User: The target is a GIY-YIG domain-containing protein from candidate division MSBL1.

Target sequence: MYYVYMLRLSDNSIYTGFTSDLEGRIKAHKSGRGSKYVKGRLPLKLVYVEKHKSRSEVMHRENQIKKWSKEKKEKLIQNQKPLKP

Starting nanobody, numbered sequentially: QVQLQESGGGLVQAGGSLRLSCAASGTISFILSDGWYRQAPGKQREWVAGIYRSGNTDYADFVKGRFTISRDNAKNTVFLQMNSLKPEDTAVYYCNRDGFTPDGRPLPWGKGTQVTVSS

Modelled complex:
């Protein structure tokens, strides 16, 4: 299982990433062992998660989202459906 | 409506201990982790400790083994045991969850609980 996720950072920006290990990745970001960009803008809040079955699907989706304006990302966050376990 | 209620704060001398509790109520559609945060006057809120769905824990470097996060799943309660407290630990402590309410929104912050450590 693969995930696209978004973090709300301390400067109110949105960071988008993907991972096969959501827990491990968020743990790394919170402790400052993830991206330098995120480390410089802690604390973070997890604001969006999306599940994908394949690595190619999640990589394609992340590449789409990275091209989006902040406004479009905010609309996605606002309209998201509950994530099932 | 999901709510988080922090308790257990107070005034304690340096070197002392406190145990904070966070009771959660309401329905959650997804939870990745529970965490403790703190905010001193005039400073940004900072992450202190986390406990994840797997049971794995992690801590900010500034607590250096002095704090322990734990969870009682039966009571839907998260704890922070704080030992060897220092004056610089003085802050309002908040619990929060990486998770989403049934309508897809991140959980809001509560009022927190004040911890004051005197020298």
């Amino acid at each position: 299982m693969y995930y696209v996720y978004m973090l709300r950072l301390s400067d109110n920006s949105i960071y988008t990433g993907f991972t096969s290990d959501l827990e491990g990745r968020i743990k790394a970001h919170k402790s400052g062992r993830g991206s330098k960009y995120v480390k410089g803008r802690l604390p973070l809040k997890l604001v969006y998660v999306e599940k994908h079955k394949s690595r190619s699907e999640v990589m394609h989706r992340e590449n789409q989202i990275k091209k989006w304006s902040k406004e479009k990302k905010e609309k996605l966050i606002q309209n998201q459906k509950p994530l099932k376990p | 409506q999901v709510q988080l209620q922090e308790s257990g704060g107070g005034l304690v001398q340096a070197g002392g201990s406190l145990r904070l509790s966070c009771a959660a109520s309401g329905t959650i559609s997804f939870i990745l982790s529970d965490g403790w945060y703190r905010q001193a006057p005039g400073k940004q809120r900072e992450w202190v400790a986390g406990i994840y769905r797997s049971g794995n824990t992690d801590y900010a470097d500034f607590v250096k083994g002095r704090f322990t996060i734990s969870r009682d799943n039966a009571k839907n309660t998260v704890f922070l045991q704080m030992n060897s407290l220092k004056p610089e630990d003085t802050a309002v402590y908040y619990c929060n969850r990486d998770g989403f309410t049934p309508d897809g929104r991140p959980l809001p912050w509560g009022k927190g609980t004040q911890v004051t450590v005197s020298s």

Reply: All structures and effects described here come from computational predictions of the interface, not from measurements.

User: What does T57H do in the nanobody's CDR2?

Reply: The modelled interaction gets stronger, and this variant becomes the baseline. Threonine and histidine both only graze target K27, so the contacts don't explain the gain.

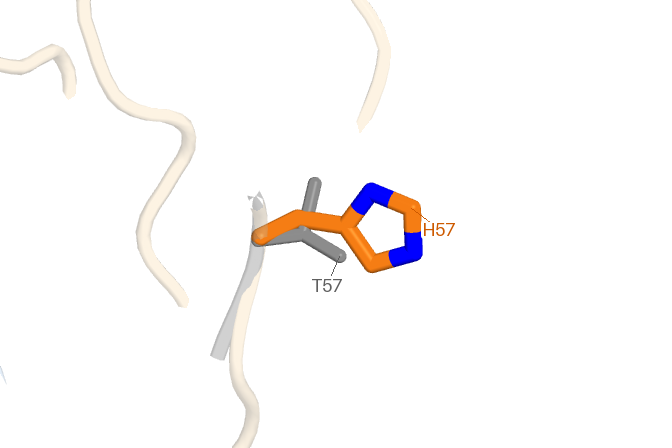
T57H, with no target residue near enough to draw; close-ups show old side chains in gray, new ones in orange and target residues in blue. Only one of the repeated predictions is pictured each time, with dashes for its possible hydrogen bonds; the description keeps to bonds found in a majority of the models.

User: What about F30E and S33E in CDR1, with S54I in CDR2?

Reply: That is a much poorer predicted binder, with no reliable placement on the target. In the baseline, binder F30 rests against target L83, S33 brushes target K30, and S54 makes backbone and side-chain hydrogen bonds with target E23. Putting a charge beside a leucine or removing the serine hydroxyl could each be costly.

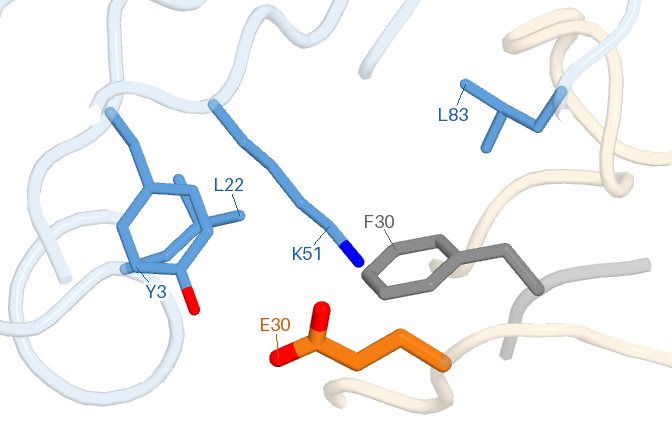
F30E, with target Y3, L22, K51 and L83.

User: And L32V in CDR1 with F100L in CDR3?

Reply: The modelled interaction weakens sharply. Binder V32 keeps leucine's contacts with L22, E23 and I26 on a target helix. F100, however, covers the target strand from L46 to V49 plus Q80, whereas L100 reaches only V49 and L83. Losing the broad ring is the likelier cause, and new contacts from binder F30 and Y37 don't compensate.

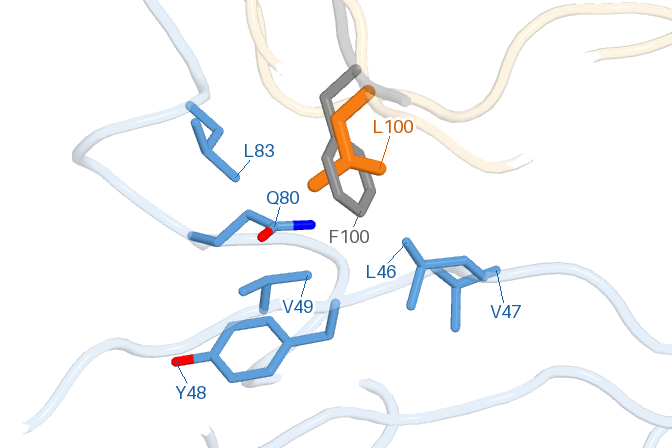
F100L, with target L46 to V49, Q80 and L83.

User: How do L32F, P102L and R105Y fare together?

Reply: They give a far poorer predicted binder, whose position is uncertain. Phenylalanine may be too bulky where binder L32 meets the target helix. In CDR3, the mutations replace a proline near target P82 and an arginine that lies against target Q78 and hydrogen-bonds to its backbone. Their effects can't be separated.

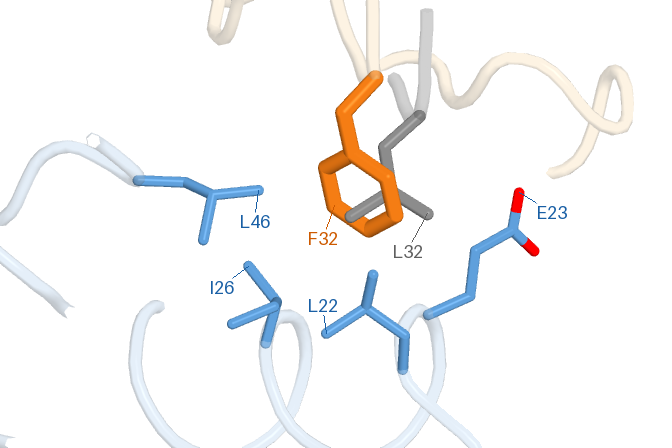
L32F, with target L22, E23, I26 and L46.

User: What happens with P102E alone?

Reply: The modelled interaction becomes much weaker, and no trustworthy complex emerges. Binder P102 only skims target P82, so lost contact explains little. Proline restricts the backbone and may hold CDR3 in shape, though the added charge could also matter.

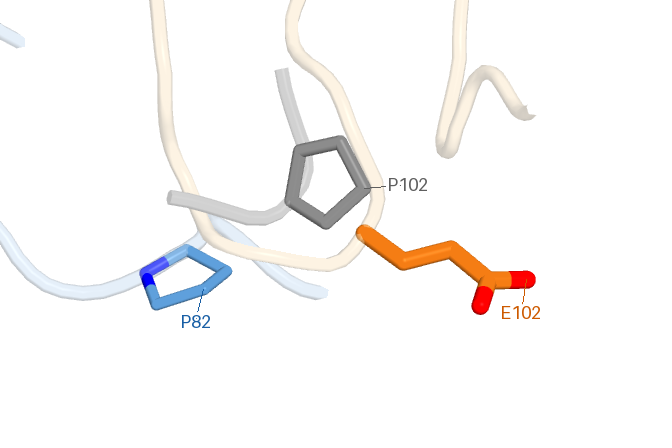
P102E laid onto the baseline's pose, with target P82.

User: Suppose H57T is combined with R105A and P106G?

Reply: The result is a much poorer predicted binder. Binder position 57 returns to the less favored threonine, still at the fringe of target K27. A105 loses arginine's hold on target Q78, and G106 loses proline's contact with target V47. This stretch of CDR3 no longer engages steadily, and glycine may also loosen the loop.

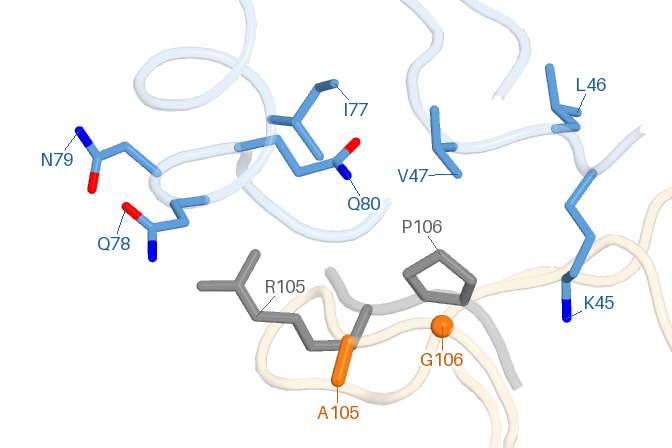
R105A and P106G, with target K45 to V47 and I77 to Q80.

User: What about N56S in CDR2 and L107F in CDR3?

Reply: This is a better predicted binder, and both mutations join H57 in the baseline. Binder N56 only brushes target E23 and K27, while the shorter serine hydrogen-bonds to K27. Position 107 keeps its backbone hydrogen bond with target K45. The serine's new bond is a plausible reason, but neither mutation is tested alone.

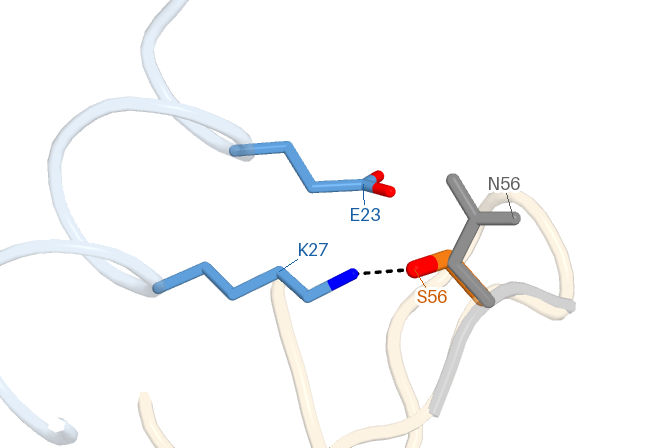
N56S, with target E23 and K27.

User: How does the baseline respond to Y52Q, S56D and P102F?

Reply: Its modelled interaction gets far weaker. Binder Q52 still lies against target E23 and K27 and adds a hydrogen bond to the E23 backbone, but lacks tyrosine's flat ring. D56 loses the hydrogen bond to K27 despite its complementary charge. F102, like proline, hardly meets target P82, and binder D98 loses contact with target L46.

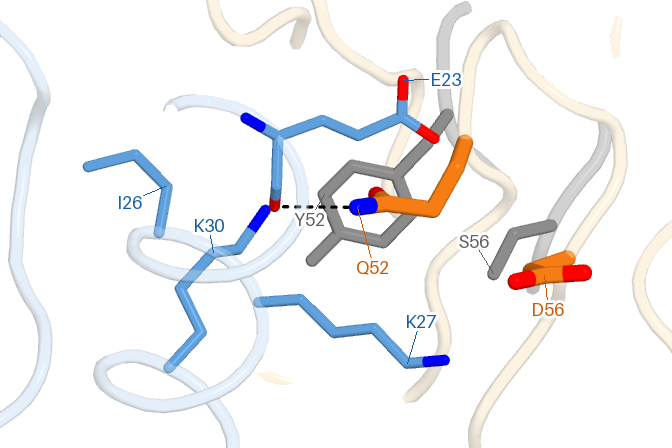
Y52Q and S56D, with target E23, I26, K27 and K30.

User: What do S54Y, S56Q and R105W do?

Reply: They make a much poorer predicted binder that cannot be placed reliably. The two binder serines hydrogen-bond to target E23 and K27, and R105 to the backbone of target I77 and Q78. Larger replacements may not fit these polar contacts, though no single mutation can be blamed.

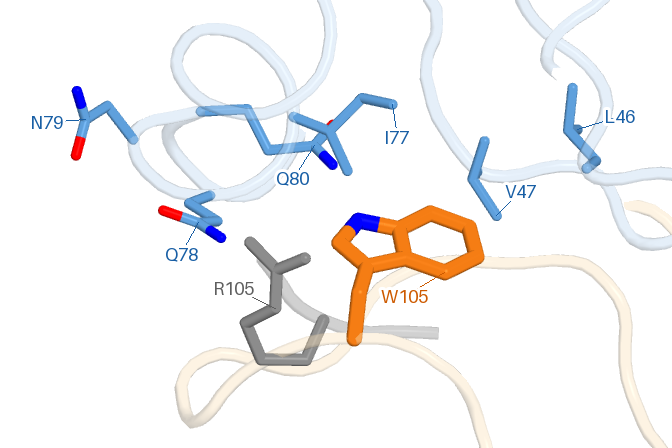
R105W, with target L46, V47 and I77 to Q80.

User: And the pair F30L and F100L?

Reply: The modelled interaction is far weaker. Binder L30 still meets target L83, but L100 retains only target V47 from phenylalanine's wide patch. Binder L32 also loses target E23 and I26, and D98 loses target L46. As with the earlier F100L variant, hydrophobicity alone seems unable to replace the ring's reach.

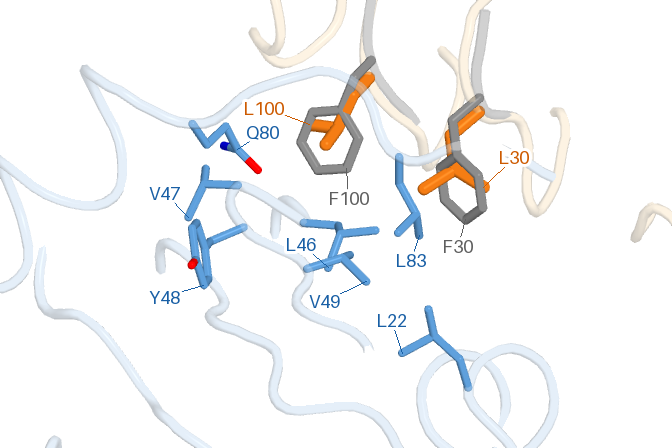
F100L and F30L, with target L22, L46 to V49, Q80 and L83.

User: What comes of F100V, P102S and R105F, all in CDR3?

Reply: A far poorer predicted binder results. Binder V100 merely grazes target Q80, S102 stays marginal at target P82, and F105 has no lasting contact. Target K30 also switches its hydrogen bond from binder Y37 to S33. Valine looks too small to cover the strand, and phenylalanine cannot donate arginine's hydrogen bonds.

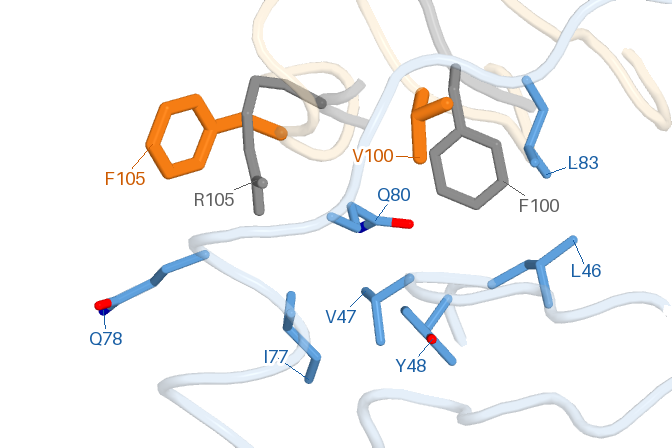
F100V and R105F, with target L46 to Y48, I77, Q78, Q80 and L83.

User: What about F30L, D58Y and F107Q?

Reply: The modelled interaction weakens greatly, leaving the pose in doubt. Binder D58 lies against target K27 and forms a salt bridge with target R33, which neutral tyrosine cannot make. The rings at binder 30 and 107 go too, although 107 binds target K45 through its backbone. The lost charge is one possible cause.

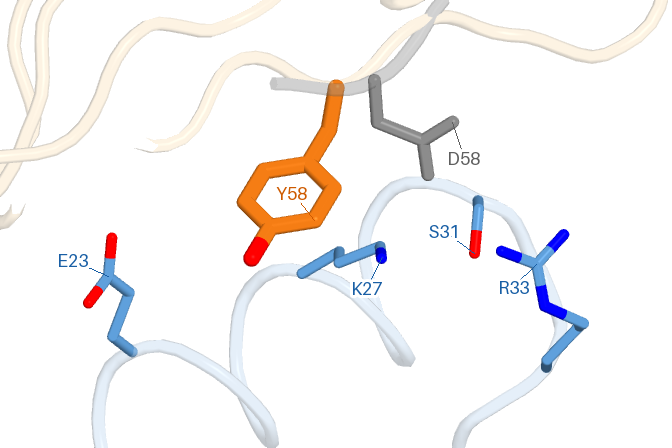
D58Y, with target E23, K27, S31 and R33.

User: How does H57Q compare?

Reply: The modelled interaction is essentially unchanged, and the baseline keeps histidine. Binder Q57 likewise only skirts target K27, consistent with a peripheral position that allows some variety.

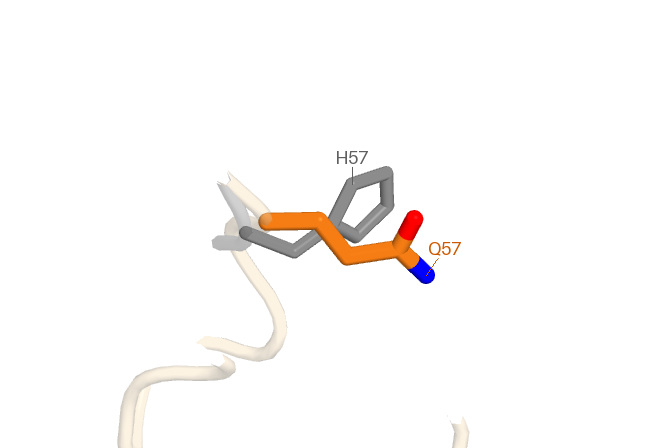
H57Q, with no target residue near enough to draw.

User: What do L32I, H57I and D98E do together?

Reply: They strengthen the modelled interaction, and all three enter the baseline. In CDR3, binder D98 forms a salt bridge with target K30 and touches L46. Glutamate, one carbon longer, keeps both, adds a salt bridge with target K45 and hydrogen-bonds to the L46 backbone. Binder I32 keeps target L22 and E23 but loses I26, while I57 stays peripheral. Glutamate's reach is the likeliest explanation, though it isn't isolated.

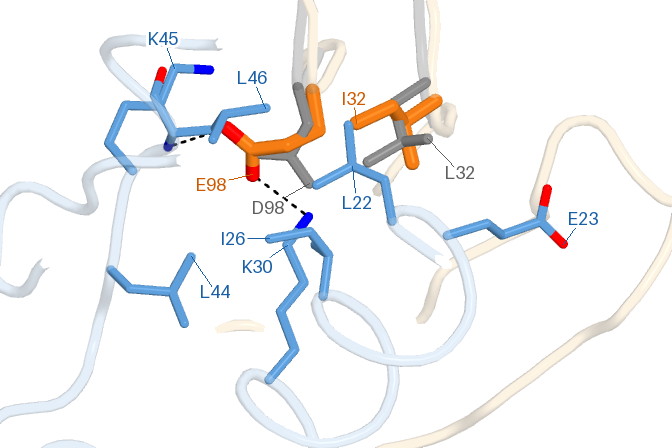
D98E and L32I, with target L22, E23, I26, K30 and L44 to L46.

User: What is the effect of Y52R?

Reply: It gives a much poorer predicted binder, with no dependable pose. Binder Y52 lies against target E23 and K27. Arginine could in principle pair with E23, but it removes the ring and brings positive charge near K27. Together with the Y52Q variant, this suggests the site prefers a flat aromatic surface.

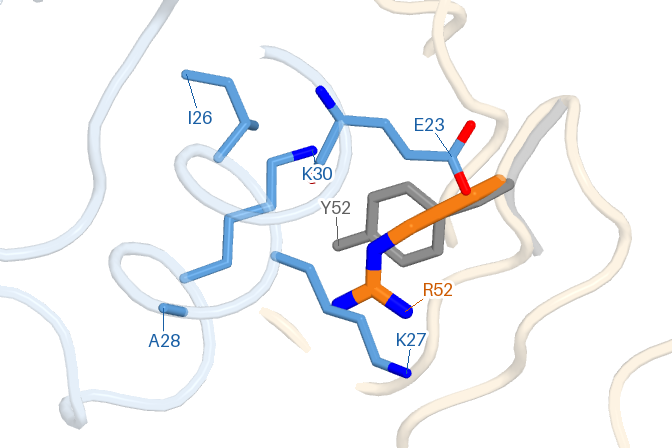
Y52R laid onto the baseline's pose, with target E23, I26, K27, A28 and K30.

User: And R53F with S54N in CDR2?

Reply: The modelled interaction gets much weaker, and the placement is again uncertain. Binder R53 only brushes target E23 and P85, while S54 hydrogen-bonds to E23. Isoleucine, tyrosine and asparagine at 54 all accompany an unreliable pose, hinting that serine's small size matters, but each comes with other mutations.

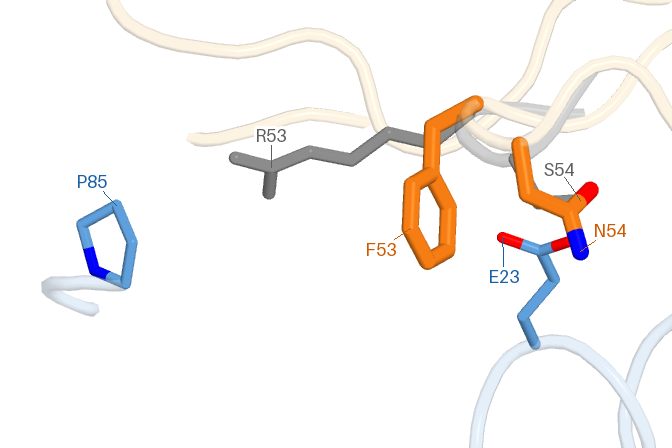
R53F and S54N laid onto the baseline's pose, with target E23 and P85.

User: Which design is best overall, and what does this target want?

Reply: The best carries L32I, N56S, T57I, D98E and L107F. It is a far better predicted binder than the start, with a confidently modelled interface.

Final sequence: QVQLQESGGGLVQAGGSLRLSCAASGTISFIISDGWYRQAPGKQREWVAGIYRSGSIDYADFVKGRFTISRDNAKNTVFLQMNSLKPEDTAVYYCNREGFTPDGRPFPWGKGTQVTVSS

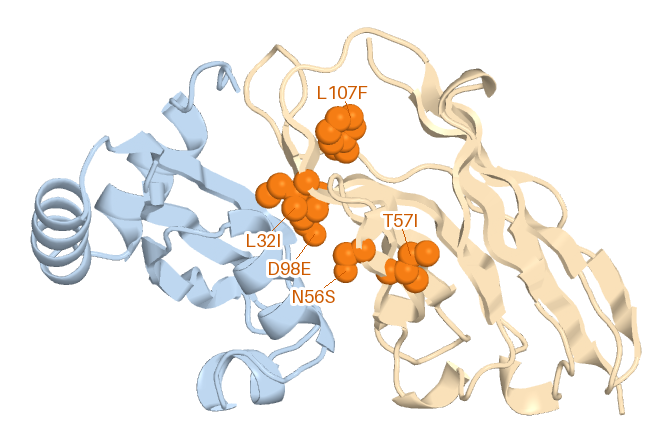
The final complex, with the target in pale blue, the binder in pale orange and side chains that differ from the start as orange spheres.

Along the target helix, the predictions favor an aliphatic residue at binder 32 against L22, tyrosine at 52 over E23 and K27, and serines at 54 and 56 to hydrogen-bond with them. Binder framework residues Y37 and W47, which are never varied, meet target K30, and D58 stays beside target K27.

In CDR3, they favor glutamate at 98 between target K30 and K45, phenylalanine at 100 across the target's L46 to V49 strand, arginine at 105 for the target's Q78 backbone, and prolines at 102 and 106. Binder F30 supplies hydrophobic contact with target L22 and L83, while position 57 has more latitude.

The clearest mutations to avoid are Y52R and P102E, each predicted to be damaging alone. On the less direct evidence of combined mutations, the predictions also disfavor shrinking binder F100, enlarging the serines at 54 and 56, or replacing R105.